Student: The target is a radical SAM core domain-containing protein, or possibly one domain of it: MKTSSKSPVEELSLSKESPAYMRTSLAAAMTMKKMSGRFYRDTELYCVNLLLTYDDGCHAKCAYCGLSGSRETETEWTDNSFIRVDWPIYSLDEIKTALVDGTCPHVERVCISMITLGRARDDCITVVEELRKVIPRISILITPTIINREWLQRAKDAGADMVGIAVDAATPELFDELRGNGVRGPHKWDKYWKTIHEAVEVFGEENVGIHLIVGIGETEQEILKTIQQAQSLGADTHLFSFFPEEGSDMESLPQPPLGGYRRVQLGRYIINYGHGSFSEMTFNEQGQLTDFGVESSLYDRLVDAGDAFMTSGCRGETMENACNRPFGNCTPYQASIGHWRNFPIQPNEDDIKKIREQLNDYSLTYEVDDFYIEDD

The starting design is a 71-residue minibinder: MKKEKITKEELMELFKKGEFEKLFKAIEELIKEYKLKDAQKIFKNSNLLFTEEYLEKFLEKLEEEIKKKEE

Predicted structure:
């Protein structure tokens, strides 16, 4: 047979779309040994994070997401060398192989994130069915806009055991502004909350979590109220710290202050683990949490234990949180100076000392003032 | 006596050993010494410096900018 005169373009013309292909987080790619790297303080990722991918992309227009397609920068450094890593694409077969061939034997869970595109409904189910063949714990991070209760039952029957719902914005007004009519997007607050209720009915109370982003326009009071509302429905909350994405509508908004983030983390823990409630908390005029509504001895024990400041997420077999996010919701530089937003591992005594200082810091800004370069 | 400048190879070795505080402190000192403001912005804000490929690319560019400043 004649060796190839076929153009490389013809061999590359095939689309790399789900369900045959999936995007993986950078941390997952490192964990599967598809990229060489090292997590800060020798952390490991116990959950492979996957995202459905299509040439048409996500049809949602959320303000905090980057623009689909290209990003433009003003400097040679960012344009040529250090663009943000897209979630790299691998075939589903490659991912399945990595999960069973001894490459990452510590991984206990896979999480499949949907996007807002009609095809994602059936393709998510297909991916769950295929991954169930190689791993027993499968989370789905769903987009309520394109699914219903019948679909939730299908996903559970296919093998998904836990569900995440990215509410992201803490109030209906902010949700509409950033994800709904304010951006001409399709998402509706009421649909999301109906779906949370239905997910709890289908999957059970200990198997549903909402995602909330701290620092996109809400107060500590507003987000803690919503955390309580989710808890009342039987859903846990998983926190993310806002990070401004270059090219997004919110690229100029700063990261939230650490003090506020720590207070929301502890407040979430108090609510989600039954130590207290939102109605017992006291807030100042700026909406910052000033009294957690628990006895000082309990406050001190919770802070010293450090669990409240760890990443929350879907459980594994041997650990409470498999989706621990080793990058800590911050840059590597920020991690190296003690500014992990979520701790992917148990905080040590030095971490707790810093956390106590942060809890008492009511600054409204986040500054990383680590060194100064003088002008010439 | 002129103080020897830490090399890219030495910085990559710190990375491979997981000595991130020492690595980033050494990078900070180079950025400060040579007044590399573009490198500072990237260094402080990049999400990519946990991978070997991107750290090596950053350090190669850093060496190029230092060489330009020394000329």
């Amino acid at each position: 047979m004649k060796t190839s005169s076929k153009s490389p373009v013809e061999e590359l013309s095939l689309s790399k779309e789900s369900p045959a292909y999936m995007r993986t987080s950078l941390a997952a790619a490192m964990t599967m040994k598809k990229m060489s790297g090292r997590f800060y303080r020798d952390t490991e990722l116990y959950c492979v994070n996957l995202l459905l991918t299509y040439d048409d992309g996500c049809h949602a227009k959320c303000a905090y997401c980057g623009l689909s397609g290209s990003r433009e920068t003003e400097t040679e450094w960012t344009d040529n060398s250090f663009i943000r890593v897209d979630w790299p694409i691998y075939s589903l077969d490659e991912i399945k192989t990595a999960l069973v061939d001894g490459t990452c034997p510590h991984v206990e869970r896979v999480c499949i994130s949907m996007i807002t595109l009609g095809r994602a409904r059936d393709d998510c189910i297909t991916v769950v069915e295929e991954l169930r063949k190689v791993i027993p714990r499968i989370s789905i991070l769903i987009t309520p806009t394109i699914i219903n209760r019948e679909w939730l039952q299908r996903a559970k029957d296919a093998g998904a055991d836990m569900v995440g719902i990215a509410v992201d914005a803490a109030t209906p007004e902010l949700f509409d502004e950033l994800r709904g009519n304010g951006v001409r997007g399709p998402h509706k607050w009421d649909k999301y909350w109906k779906t949370i209720h239905e997910a709890v009915e289908v999957f059970g109370e200990e198997n549903v979590g909402i995602h909330l982003i701290v620092g996109i326009g809400e107060t500590e009071q507003e987000i803690l109220k919503t955390i309580q509302q989710a808890q009342s429905l039987g859903a846990d909350t998983h926190l993310f710290s806002f990070f401004p994405e270059e090219g997004s509508d919110m690229e100029s908004l700063p990261q939230p202050p650490l003090g506020g983030y720590r207070r929301v983390q502890l407040g979430r823990y108090i609510i989600n683990y039954g130590h207290g409630s939102f109605s017992e908390m006291t807030f100042n005029e700026q909406g910052q949490l000033t009294d957690f509504g628990v006895e000082s001895s309990l406050y001190d024990r919770l802070v010293d234990a450090g669990d409240a400041f760890m990443t929350s997420g879907c459980r594994g077999e041997t650990m409470e949180n498999a989706c621990n996010r080793p990058f800590g919701n911050c840059t590597p530089y920020q991690a190296s100076i003690g500014h992990w937003r979520n701790f992917p591992i148990q905080p040590n005594e030095d971490d707790i000392k810093k956390i106590r200082e942060q809890l008492n810091d009511y600054s409204l800004t986040y500054e990383v003032d680590d060194f100064y370069i003088e002008d010439d | 006596m002129k103080k020897e400048k830490i090399t890219k190879e030495e910085l990559m070795e710190l990375f491979k050993k997981g000595e991130f505080e020492k690595l980033f402190k050494a990078i900070e000192e180079l950025i400060k010494e040579y007044k590399l403001k573009d490198a500072q912005k990237i260094f402080k804000n990049s999400n990519l410096l946990f991978t070997e490929e991107y750290l090596e690319k950053f350090l190669e560019k850093l060496e190029e900018e230092i060489k330009k400043k020394e000329e």

How does it sit?

Tutor: The structures and binding effects here are plausible, but all are computed rather than measured. The binder has four helices. Its F15 and F20 lie against target R38, while its F50 and E52 form backbone hydrogen bonds with target R38 and S36. Helices 2 and 3 meet target Y333, F371 and I373, and helices 3 and 4 touch target W77.

Student: The first trial is K17W, in the binder's helix 1. What happens?

Tutor: K17 only grazes target R38. Predicted affinity is essentially unchanged, so the starting design remains the reference, our best so far. Tryptophan also just brushes R38, probably too peripheral for its bulk to matter.

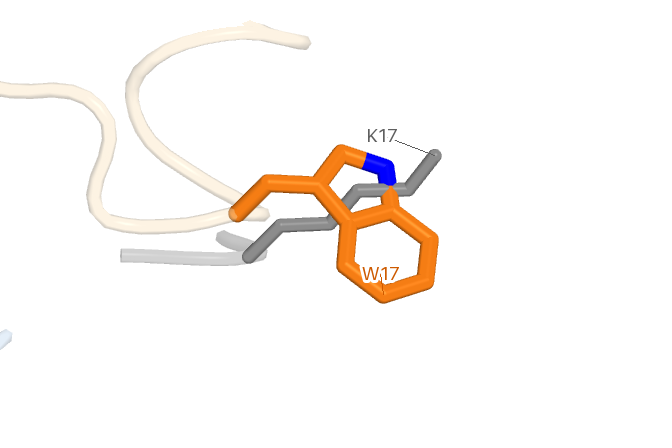
K17W is shown with the old side chain gray and the new one orange; target residues, blue in other close-ups, are too distant to appear. Each close-up shows one of several predicted models, with close polar atoms joined by dashes; the description keeps to bonds found in a majority of the models.

Student: What about G18D+K44V+F50Y?

Tutor: Loop residue G18 hardly reaches target R38. K44, in helix 3, rests on target Y333 and hydrogen-bonds to T331 and V368. F50, in the following loop, sits against target Y40, F327 and P332. The combination is predicted to bind more tightly and becomes the reference.

D18 forms a salt bridge with target R38, though near the like-charged D42. V44 trades the hydrogen bond to target V368 for packing, and Y50 additionally reaches target M30 and F39. Charge pairing or broader packing could explain the gain, but no mutation can be credited alone.

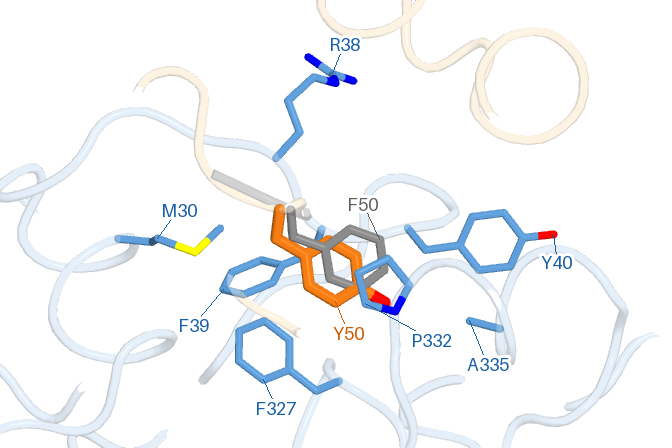
F50Y is shown among target M30, R38, F39, Y40, F327 and P332.

Student: How does F43H fare?

Tutor: F43, in helix 3, nestles against target Y333 and F371. This variant is far inferior by the score and is dropped. It cannot be placed on the target with confidence, so its contacts are unknown. A smaller, more polar ring presumably suits those aromatic neighbours poorly.

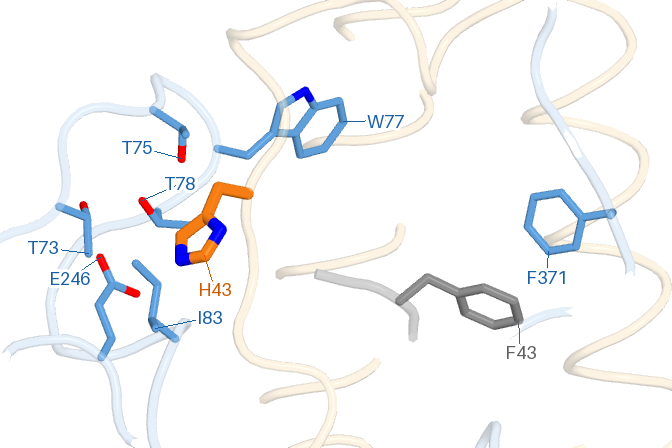
F43H is laid onto the earlier design's pose, with target residues including W77, I83 and F371.

Student: And N47S?

Tutor: N47, in the loop after helix 3, touches target V85 and F327. The variant is about level by the score, and the reference stays. Serine only skims target residues such as R84, V85 and P332, while contacts with target W77 rearrange. The asparagine's packing seems dispensable here.

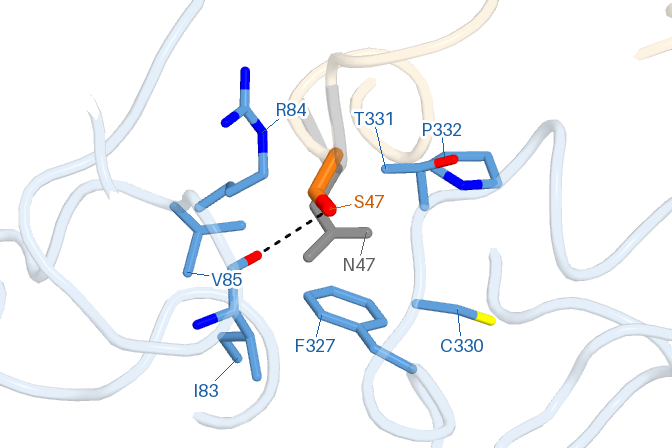
N47S appears with target residues including R84, V85, F327 and P332.

Student: What does E52D do?

Tutor: E52, in helix 4, hydrogen-bonds with target S36, including backbone to backbone. Predicted affinity is higher, and the mutation is carried forward. Aspartate keeps that bonding, settles against S36 and adds a hydrogen bond to the backbone of target G37, although binder Y50 loses target F39. The shorter side chain may fit this target loop more closely.

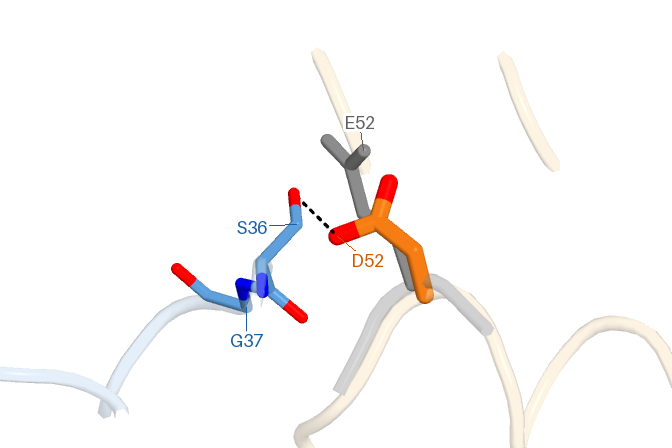
E52D is shown beside target S36 and G37.

Student: What happens with F20Y?

Tutor: F20, in helix 2, lies against target R38, F39 and Y40. The variant is predicted to bind more weakly, so phenylalanine stays. Tyrosine hydrogen-bonds to the backbone of R38 and keeps Y40 but loses F39. In this setting, the new bond may not repay the lost packing.

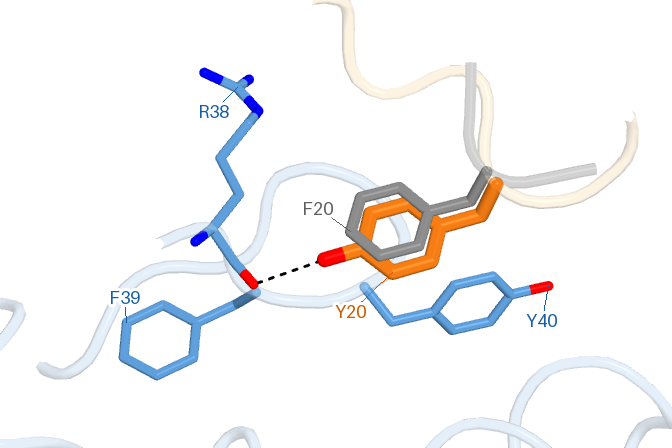
F20Y is shown with target R38, F39 and Y40.

Student: And D18S?

Tutor: D18 pairs with target R38 while sitting near the negative D42. Predicted affinity hardly moves, and the reference keeps aspartate. Serine gives up the salt bridge but hydrogen-bonds to D42, so the new bond and relief from repulsion may offset the loss.

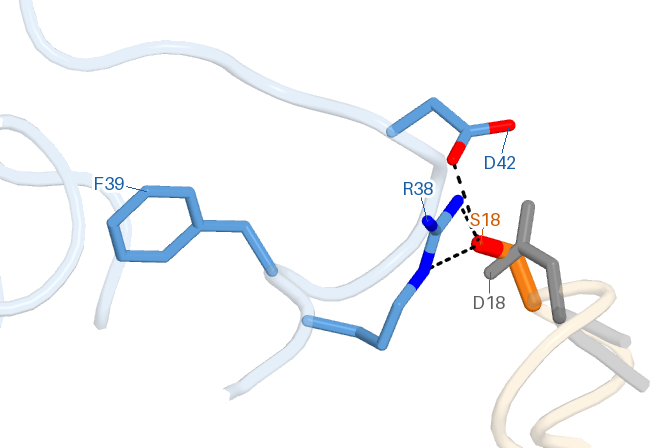
D18S appears beside target R38, F39 and D42.

Student: How about F43N?

Tutor: F43 rests on the rings of target Y333 and F371. Predicted affinity is far lower, and the mutation is discarded. Asparagine touches target E374 instead, and the binder shifts, making some new contacts while its F24, K32 and K35 lose others. Together with the histidine result, this suggests that a large hydrophobic ring here helps hold the pose.

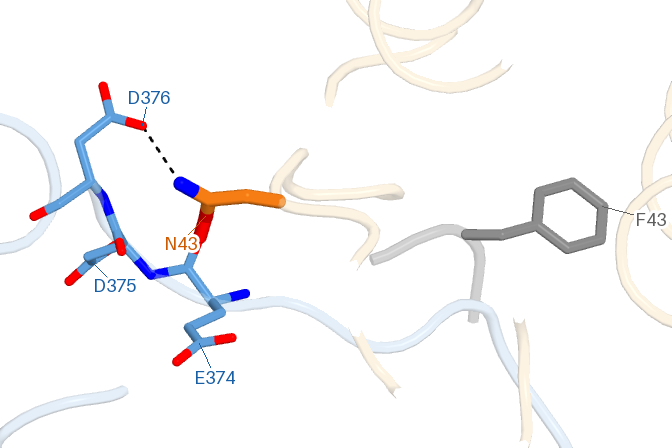
F43N is shown near target E374, D375 and D376, with the old binder laid onto the new pose.

Student: What comes of T51L?

Tutor: T51, in the loop before helix 4, touches target L26. The variant is superior by the score and becomes the reference. Leucine reaches target M30 and M35 as well as L26. A larger nonpolar side chain probably covers this hydrophobic patch better, outweighing the loss of binder D52's hydrogen bond to target G37.

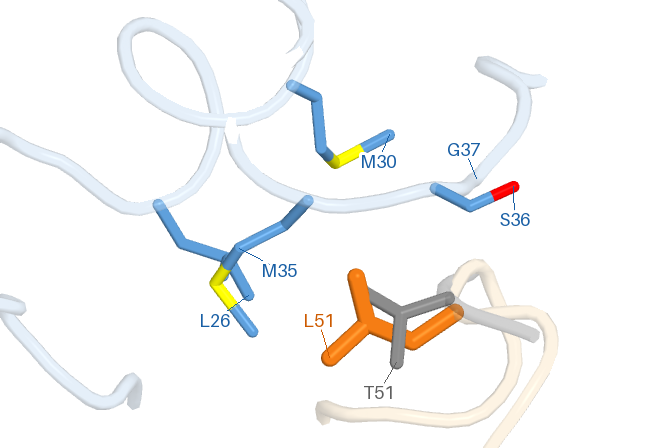
T51L is shown with target L26, M30, M35, S36 and G37.

Student: What does F20Y do on this reference?

Tutor: F20 still contacts target R38, F39 and Y40. This time predicted affinity is about the same, and the reference stands. Tyrosine again gains the R38 backbone bond and loses F39. Elsewhere, binder D18 gains a hydrogen bond to target D42's backbone, and binder K35 loses target E374. These changes don't clearly explain why the earlier penalty disappears.

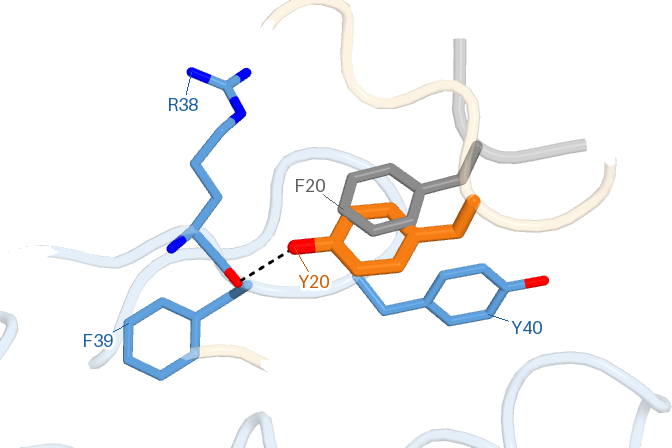
F20Y appears alongside target R38, F39 and Y40.

Student: And K5N+F20Y+I31L?

Tutor: K5, in a loop, has no lasting target contact, F20 sits as before, and I31, in helix 2, touches target F371 and I373. By the score this is roughly a tie, so none is kept. N5 still has no steady partner, Y20 makes its backbone bond while retaining target F39, and L31 loses target I373. Small effects could be cancelling, but this trial cannot separate them.

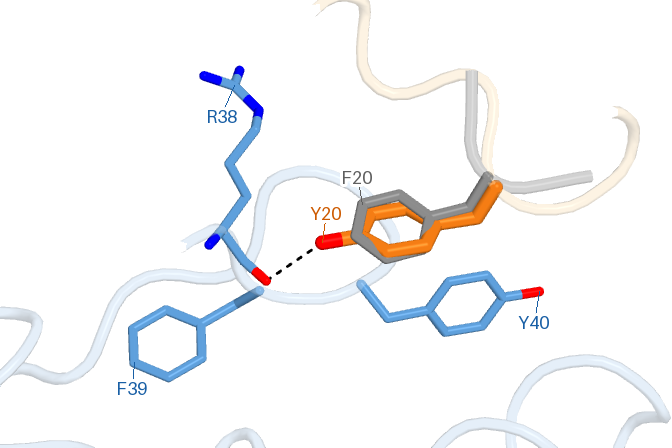
F20Y, from the combined trial, is shown with target R38, F39 and Y40.

Student: How does F15Y+F43Y+N47D compare?

Tutor: F15, in helix 1, lies against target R38, F43 meets target Y333 and F371, and N47 now hydrogen-bonds to target R84. The variant is predicted to bind far more weakly and is set aside.

Y15 adds a hydrogen bond to R38's backbone, Y43 keeps its aromatic partners, and D47 swaps hydrogen bonding for a salt bridge with R84. Binder F24 loses target Y333. The contacts don't readily explain so large a drop. Position 43's sensitivity makes its new hydroxyl a suspect, but an unproven one.

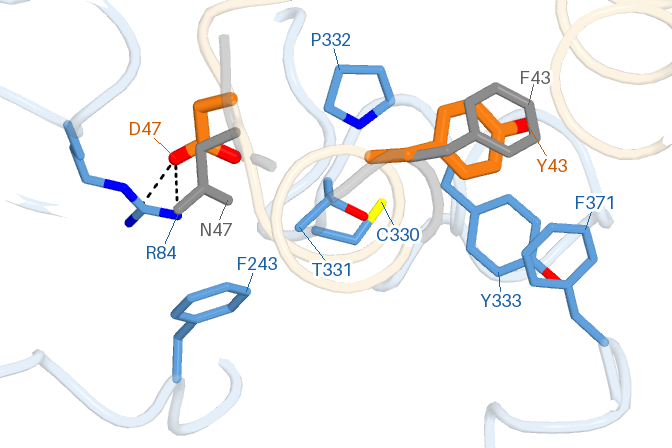
N47D and F43Y are shown with target residues including R84, Y333 and F371.

Student: What about K32A+Q40R+L49Q?

Tutor: K32, in helix 2, touches target F371. Q40, in helix 3, hydrogen-bonds to F371's backbone and lies against it and target I373. Loop residue L49 rests on target P332. Predicted affinity is far lower, so the reference holds.

The pose moves, with A32 merely grazing target Y372, R40 losing the hydrogen bond and I373, and Q49 still on P332. Binder E21 also loses its hydrogen bond to target Y40. A looser hold on the target's tail, or a polar group against proline, could be responsible.

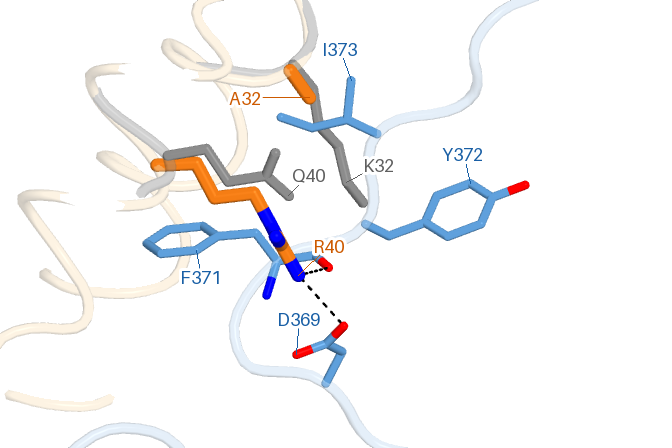
Q40R and K32A are shown with target D369, F371, Y372 and I373, the old binder laid onto the new pose.

Student: And S46A?

Tutor: S46, in the loop after helix 3, lightly brushes target T331 and P332. The variant is inferior by the score and is not kept. Alanine brushes the same residues, while elsewhere binder I31 loses target I373 and other contacts form. The contacts offer no clear cause; perhaps serine supports the loop's shape.

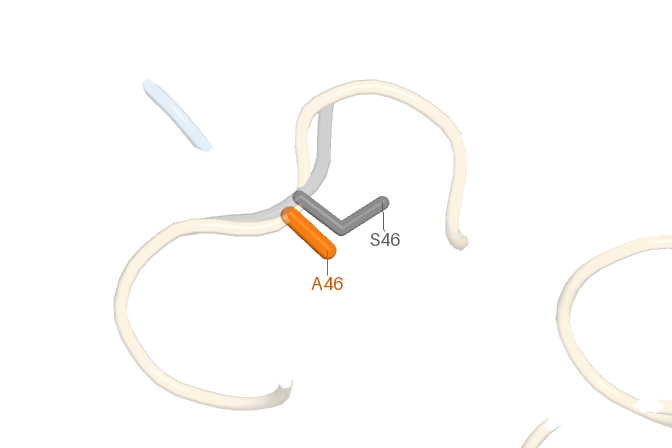
S46A is shown with no target residue near enough to draw.

Student: Which design is best overall?

Tutor: The one carrying G18D+K44V+F50Y+T51L+E52D, which has a confidently modelled interface and is predicted to bind far more tightly than the start: MKKEKITKEELMELFKKDEFEKLFKAIEELIKEYKLKDAQKIFVNSNLLYLDEYLEKFLEKLEEEIKKKEE

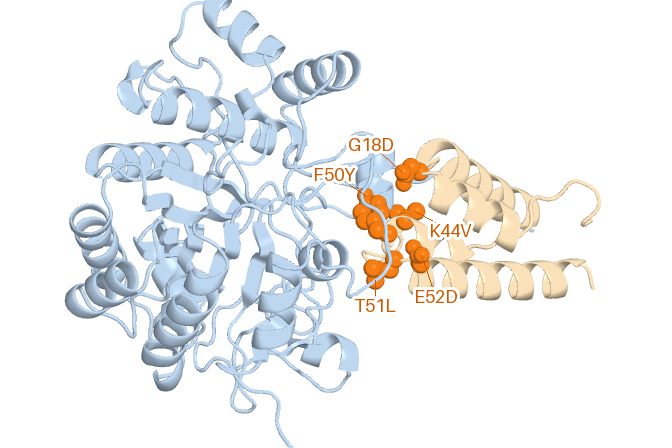
The whole final complex shows the target in pale blue, the binder in pale orange and side chains that differ from the start as orange spheres.

Student: So what does this target want from a binder?

Tutor: The predictions favor phenylalanine at binder position 43 against target Y333 and F371, leucine at 51 against target L26, M30 and M35, and the short aspartate at 52 beside target S36. The favored design also sets binder F15, F20 and Y50 around target R38 to Y40, binder F24, V44 and L49 around target P332 and Y333, and binder I31, K32 and Q40 on target F371, though most of these are not tested alone. Binder position 18 accepts aspartate or serine.

The predictions argue against histidine or asparagine at binder position 43, alanine at 46, and the combinations F15Y+F43Y+N47D and K32A+Q40R+L49Q. Tyrosine at 20 brings no predicted gain despite its added hydrogen bond. Overall, they favor preserving aromatic packing and the backbone pairing with target S36 and R38, while covering the neighbouring hydrophobic patch.